User: My target is YhcF, a GntR-family DNA-binding transcriptional regulator from Bacillota: MIFNDNLPIYIQIMNLIKKRIVIGELKEGDKLPSVRELSTELKVNPNTIQRSYQELEREELVFTQRGMGTFVVENKEIIKDLKKNMASNIVKSFITDMKSLGFNPLEIIELINDSVKEVK

My starting nanobody is: QVQLQESGGGLVQPGGSLRLSCAASGRTSGIESMSWFRQAPGKEREFVAVAIWSGNRTFYADSVQGRFTVSRDDAKNTVYLQMNSLKPEDTAVYYCAIEIQLGLFNYENYWGQGTQVTVSA

Folding the sequences together gives this model.
């Protein structure tokens, strides 16, 4: 993984884990990689991984069971909210690009309605 | 195609306060984060603070925790850095950065030109 200069590494790792949850790589109740395993995978100091997991737990996206590891929460509403938050910027970017192509709001909605039926 | 304009820098005595602004213009929909970094002469650029749009989170470097506050005005696409209890060690050029999310795995990053903050006894 290549890290950007514009955010602390522990925040970028938080975002990676959130994306893995949203796309279903990490399902409800799944065990996250251990701090050591992820540190090796990403070539990042274990303390940075631990900070990322602590912050994710503060956001109620994961929980830690002493001696067992860190797990994705089993709460469908929390995961649903995470998806909505991540989708918001994507939707804003899409609408901006459609307006740049000259579509008005009604045309954008109609395009979405037609396209949703076709995309699998 | 995003332009960032920092403002609010200046000269201040130790213990004083300053408020920096960073206004984003151009293609600014899809902001994921706006951050502050600083660079003192002869030193590497270091992280100061960030406002994250998804989930409404803020994060700070340990050196400024409790003294600096980042806030945002979504209507103006502007982030602020309130700097209280300023120390000579805070003297630096302060840079704003923005991350625009275009897709789930697609982002663009932009930097401002910086604003000077000088804290002198």
């Amino acid at each position: 993984m290549i890290f950007n200069d514009n955010l602390p590494i522990y925040i970028q790792i938080m975002n990676l884990i959130k994306k893995r949850i949203v796309i279903g790589e990490l399902k409800e109740g799944d065990k996250l990689p251990s701090v050591r395993e992820l540190s090796t995978e990403l070539k990042v100091n274990p303390n940075t991984i631990q900070r990322s997991y602590q912050e994710l737990e503060r956001e109620e996206l994961v929980f830690t069971q002493r001696g067992m590891g860190t797990f994705v929460v089993e709460n469908k509403e929390i995961i649903k909210d995470l998806k909505k938050n991540m989708a918001s910027n994507i939707v804003k970017s899409f609408i901006t690009d459609m307006k740049s192509l000259g579509f008005n709001p009604l045309e954008i909605i109609e395009l979405i309605n037609d396209s949703v039926k076709e995309v699998k | 195609q995003v332009q960032l304009q920092e403002s609010g820098g200046g000269l201040v005595q130790p213990g004083g306060s300053l408020r920096l602004s960073c206004a984003a213009s151009g293609r600014t929909s899809g902001i994921e984060s706006m951050s502050w970094f600083r660079q003192a002469p002869g030193k590497e650029r270091e992280f100061v603070a960030v406002a994250i749009w998804s989930g409404n989170r803020t994060f700070y470097a340990d050196s400024v925790q409790g003294r600096f506050t980042v806030s945002r005005d979504d209507a103006k696409n502007t982030v602020y850095l309130q700097m209280n209890s300023l120390k000579p060690e805070d003297t630096a050029v302060y840079y704003c950065a923005i991350e625009i999310q275009l897709g789930l795995f697609n982002y663009e990053n932009y930097w401002g030109q910086g604003t000077q903050v000088t804290v002198s006894a």

Where does it sit?

Expert: It covers the target's N4 to P8 loop and helical patches around I11, K19, E55 and N85 to D97. Numbering runs sequentially along each chain, without an antibody scheme. All structures and binding effects here are computed estimates, untested by experiment.

User: Call the best design at each step the parent. Would the binder mutations R27Y and A97S together mature affinity?

Expert: No, predicted affinity erodes sharply. In CDR1, R27 forms a salt bridge with target D97 and a hydrogen bond to the target's S93 backbone, while A97 in CDR3 grazes target N6. The variant has no reliable pose. Losing the positive charge may matter, but neither mutation is isolated.

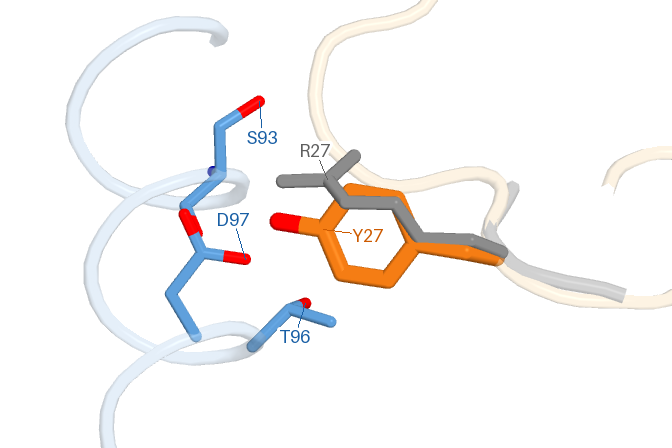
R27Y overlaid on the parent's pose, with the old side chain gray, the new one orange and target S93, T96 and D97 blue. Throughout, dashed lines are the polar contacts of just the one model drawn; the text counts only contacts that most of the models share.

User: Is the E99L version a better binder than the parent?

Expert: No, they're predicted to be on par, so the parent stays. Glutamate and leucine at this CDR3 position both just brush target N4, L7 and N6, suggesting the charge contributes little.

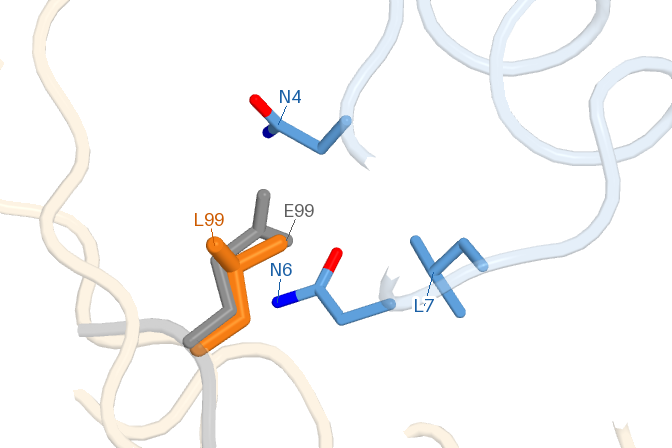
E99L beside target N4, N6 and L7.

User: Is I52A with Y107T worse at binding?

Expert: Yes, it is predicted to be far worse. I52 in CDR2 skims target L7 and I11, while Y107 in CDR3 lies against target K19 and hydrogen-bonds to it. Threonine is probably too short to do the same, though the new pose is uncertain and I52A could contribute.

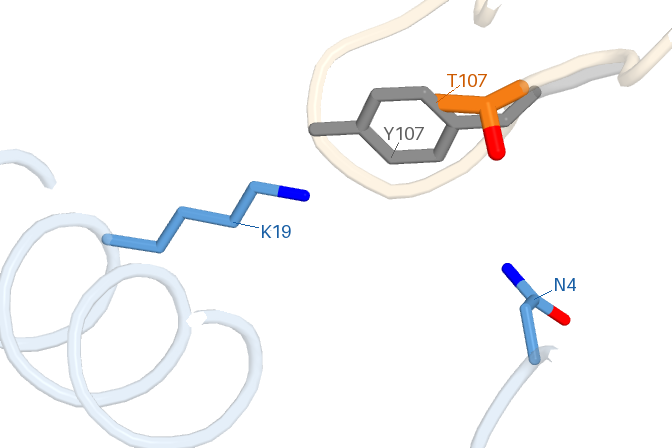
Y107T with target N4 and K19.

User: Up, down or flat: binding after R27L and S35R?

Expert: Far down in the prediction, with no trustworthy pose. Leucine cannot keep R27's salt bridge to target D97, and arginine may crowd the spot where CDR1's small S35 hydrogen-bonds to the target's N6 backbone. Either could be responsible.

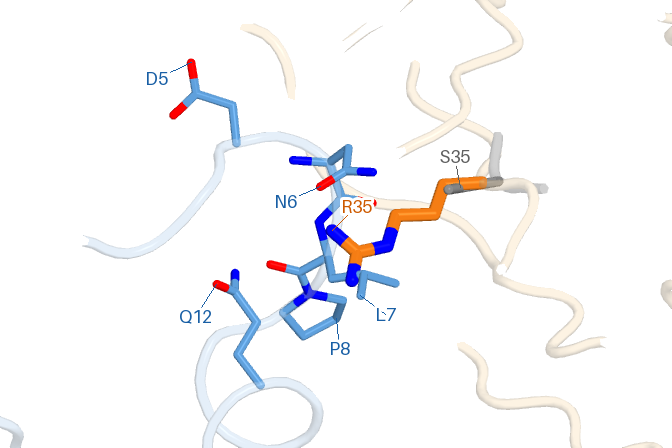
S35R overlaid on the parent's pose, near target D5, N6, L7 and P8.

User: S35H alone: good idea or bad for binding?

Expert: Bad idea; predicted binding drops steeply, and the nanobody's placement becomes uncertain. Serine's hydroxyl sits close to the target's N6 backbone, and a histidine ring probably cannot fit there while preserving that hydrogen bond.

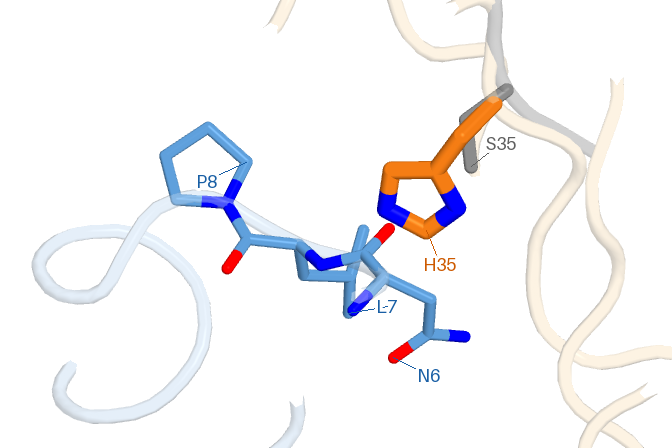
S35H overlaid on the parent's pose, near target N6, L7 and P8.

User: If we swap in W53Y and F59W, does the binder hold on any differently?

Expert: Yes, it loses much of its modeled hold and has no clear pose. Both positions are in CDR2. W53 makes no consistent target contact, whereas F59 nestles against target Y10, I11, M14 and E55. Tryptophan may be too large for that mostly hydrophobic patch, although W53Y could also disturb the loop.

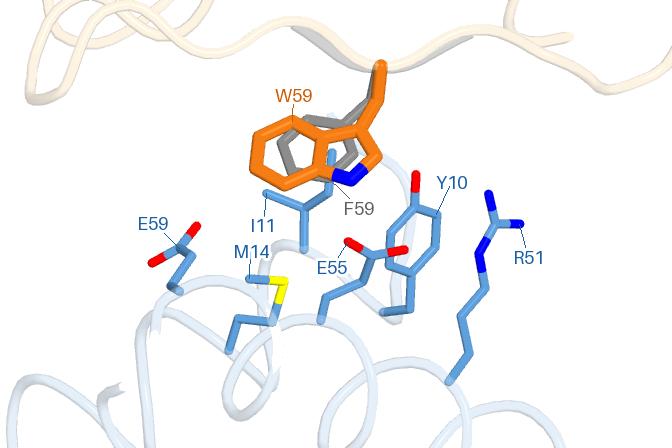
F59W among target Y10, I11, M14 and E55.

User: Would S35Q with N109Y count as affinity-maturing?

Expert: No, expected affinity falls heavily. S35 and CDR3's N109 both hydrogen-bond to target N6. Two larger side chains might crowd that target loop, but the variant can't be placed well enough to tell.

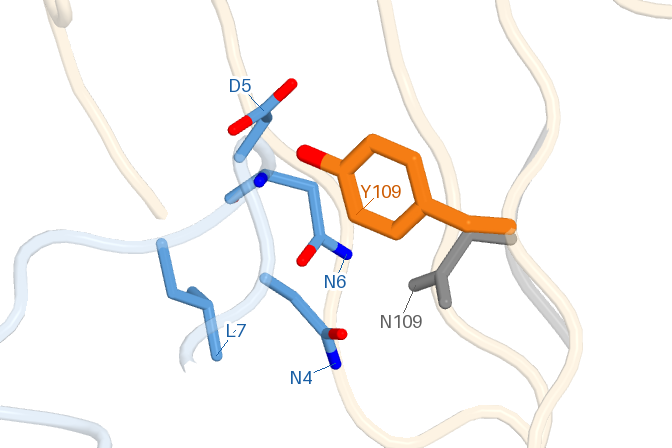
N109Y overlaid on the parent's pose, beside target N4 through L7.

User: Does G103M make a better binder than the parent?

Expert: No, it is predicted to be poorer. Like the glycine it replaces in CDR3, methionine only grazes target I90. Binder F105 gains packing against target M86, but R27 loses its hydrogen bond to target S93, S29 its bond to target T96, and R57 its salt bridge to target E55. Replacing a flexible glycine may shift how the whole nanobody sits.

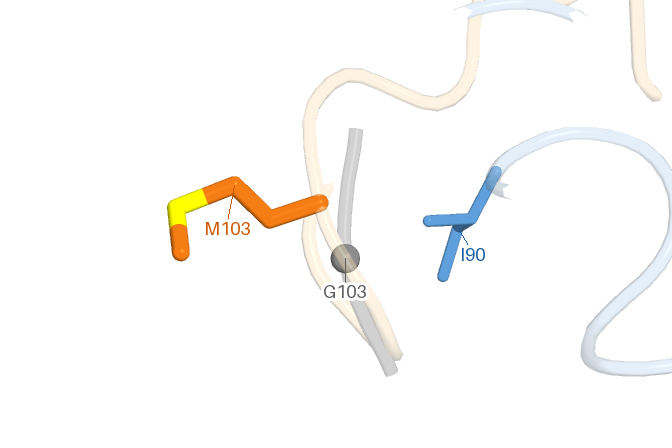
G103M next to target I90.

User: Is the I52R, L102E variant worse at binding?

Expert: Yes, much worse by prediction, with an unresolved pose. I52 lightly touches target L7 and I11, and L102 in CDR3 lightly touches target S93. Both mutations put charges in place of hydrocarbon, which may be costly if they shed water without finding partners.

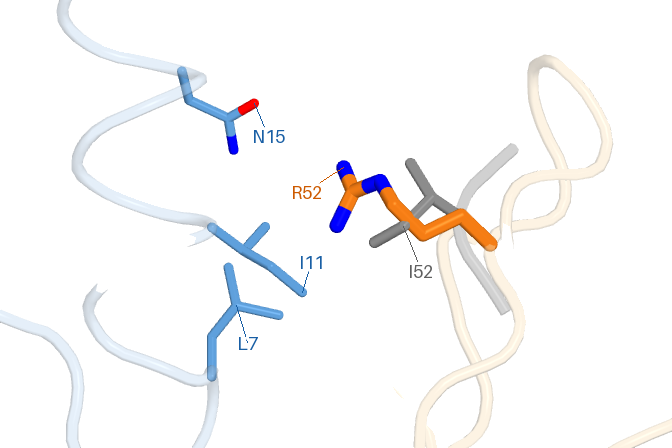
I52R with target L7, I11 and N15.

User: Binding after G30N: up, down or flat?

Expert: Sharply down, as modeled, and no dependable pose emerges. G30 in CDR1 skims target N89, K92 and S93. There may be no room for a side chain against this helix, or the loop may need glycine's backbone freedom.

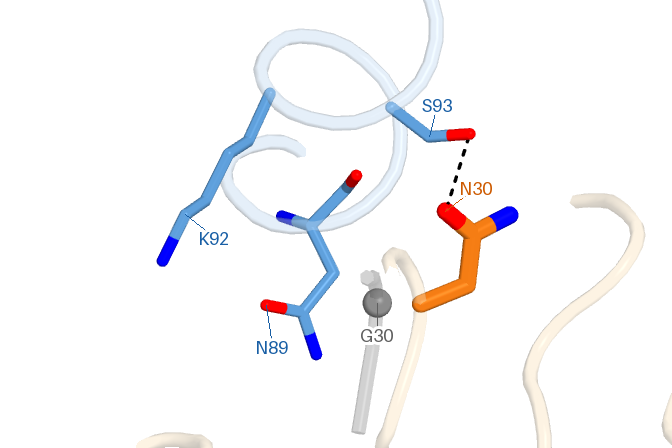
G30N beside target N89, K92 and S93.

User: Are S29N and N109R together a good idea?

Expert: Bad idea; computed binding plunges. S29 in CDR1 rests against target K92 and T96, hydrogen-bonding to the latter, while N109 bonds to target N6. Both replacements are larger and may fit poorly, but without a credible pose the cause stays open.

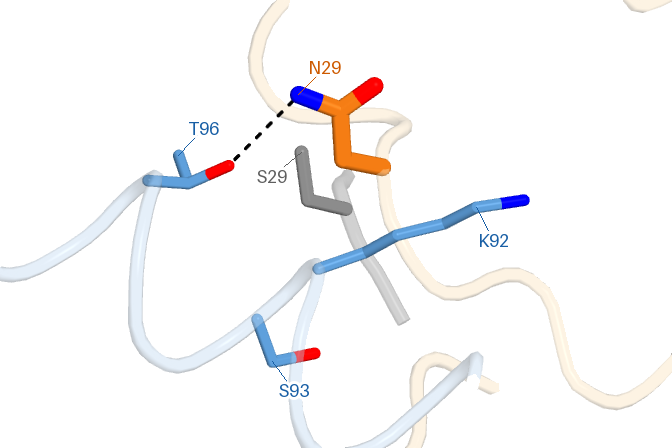
S29N with target K92, S93 and T96.

User: Does pairing S29N with S35W change the binder's hold?

Expert: Yes, its predicted hold is far weaker and its position unclear. Both serines supply hydrogen bonds, to target T96 and N6 respectively. Given the S35H result, tryptophan's bulk could be enough to explain this, so S29N's own effect remains unknown.

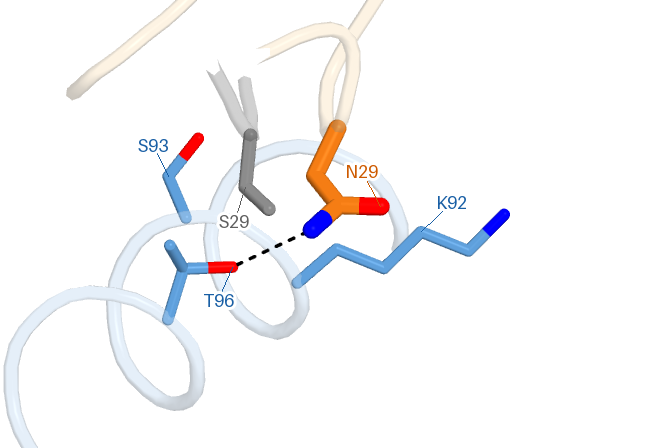
S29N near target K92, S93 and T96.

User: Would S29D with E32K mature affinity?

Expert: No, modeled affinity erodes badly, leaving no reliable pose. In CDR1, S29 hydrogen-bonds to target T96 and E32 to target N89. Adding one charge and reversing another may upset both bonds, even with target K92 nearby as a possible partner for aspartate.

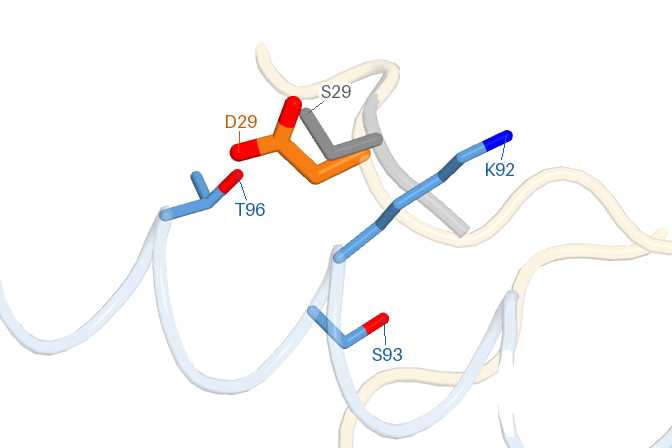
S29D overlaid on the parent's pose, by target K92, S93 and T96.

User: Is E99L with N109S a better binder than the parent?

Expert: Yes, it's predicted to be better, and it becomes the parent. L99 still just brushes target N4, N6 and L7, while S109 gives up asparagine's hydrogen bond to target N6 and keeps only slight contact. Since E99L alone is neutral, N109S appears to make the difference, at least alongside leucine. A smaller residue may relieve crowding, but the contacts themselves don't explain the gain.

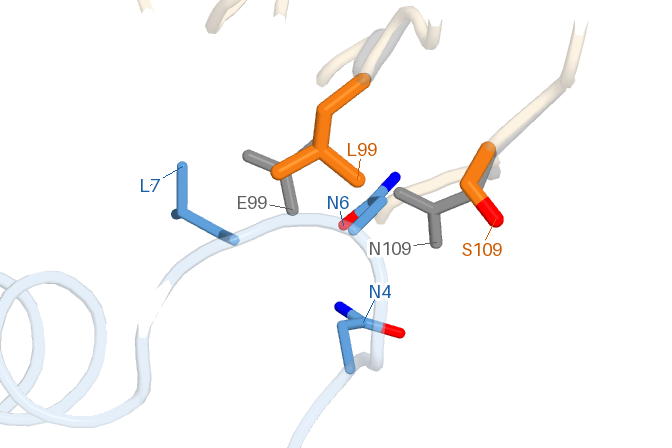
E99L and N109S beside target N4, N6 and L7.

User: Is S29F worse than this new parent?

Expert: Yes, far worse in predicted binding, with an uncertain pose. Phenylalanine removes the hydroxyl that bonds to target T96 and adds a large ring, which probably lacks room against target K92 and T96.

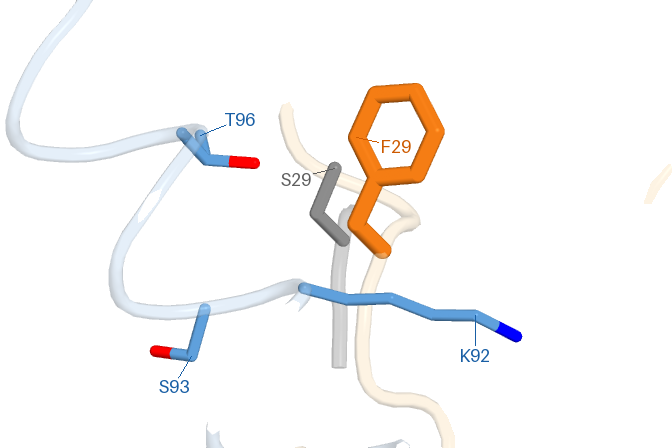
S29F with target K92, S93 and T96.

User: Up, down or flat after S29G?

Expert: Up, by prediction, so S29G joins the parent. Glycine gives up serine's packing and hydrogen bond, merely skimming target K92, S93 and T96. However, binder R27 gains a hydrogen bond to target S93, and binder S54 settles against target N85. Removing the side chain may let CDR1 sit more comfortably, which suggests that bulk, more than the lost hydroxyl, is phenylalanine's problem.

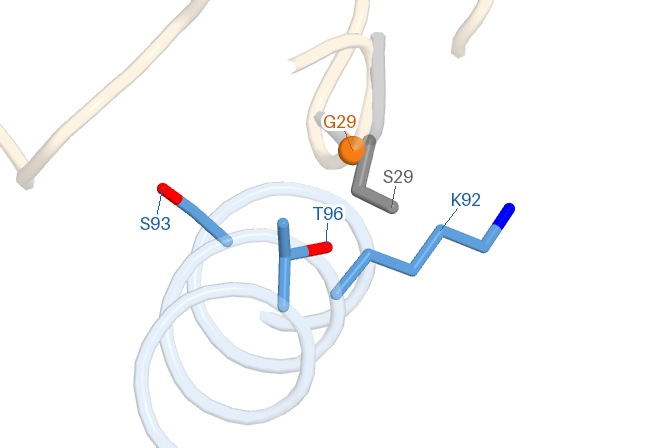
S29G beside target K92, S93 and T96.

User: If we swap in I52M and F105W, does it hold on any differently?

Expert: Yes, it is expected to hold on better, and both mutations are kept. Where I52 only grazes target L7, M52 packs against target I11. In CDR3, W105 retains phenylalanine's contact with target K19 and also reaches target L16. Binder E32 gains a hydrogen bond to target N15, while S54 loses its packing with target N85. Flexible methionine and the broader ring plausibly cover more hydrophobic surface, though their contributions can't be separated.

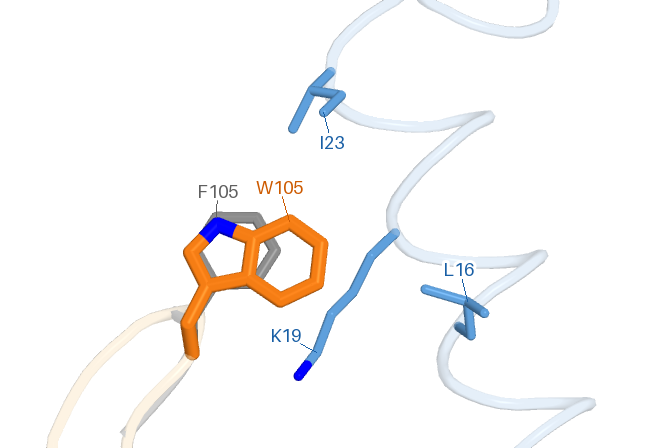
F105W with target L16, K19 and I23.

User: Which design is best overall?

Expert: The one carrying S29G, I52M, E99L, F105W and N109S. It has a confidently modeled interface and is predicted to bind far better than the start: QVQLQESGGGLVQPGGSLRLSCAASGRTGGIESMSWFRQAPGKEREFVAVAMWSGNRTFYADSVQGRFTVSRDDAKNTVYLQMNSLKPEDTAVYYCAILIQLGLWNYESYWGQGTQVTVSA

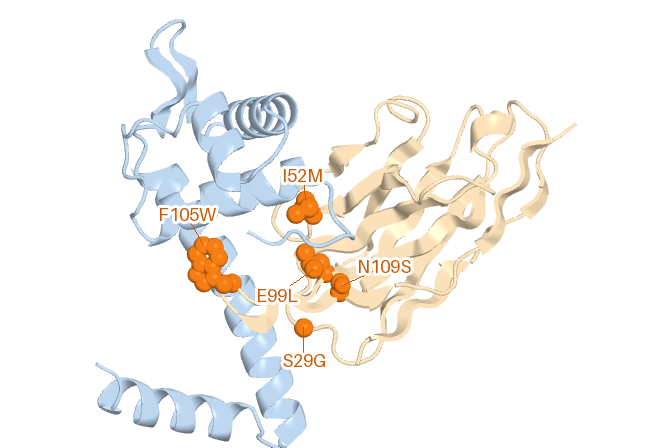
The final complex, with the target pale blue, the binder pale orange and side chains that differ from the start as orange spheres.

User: What does this target want from a binder?

Expert: The predictions favor hydrophobic packing flanked by charge pairs. Binder F59 and M52 cover the patch around target I11, while L104, W105 and Y107 surround target K19, whose long hydrocarbon stem and amino tip allow both packing and hydrogen bonds. Arginines suit the acidic spots, with R27 meeting target D97 and R57 meeting target E55 and E59. Framework aromatics F37, F47 and W111 rest on the target's D5 to P8 stretch, and Q101 and the CDR1 backbone hydrogen-bond to target N89.

They also favor small binder residues at close approaches: glycine at 29, 30 and 103, and serine at 35 and 109. The clearest thing to avoid is added bulk at 29, 30, 35 or 103, where single mutations lower predicted binding. Replacing binder R27, F59 or Y107, or putting a charge at 52, also looks risky, though that evidence comes only from paired mutations.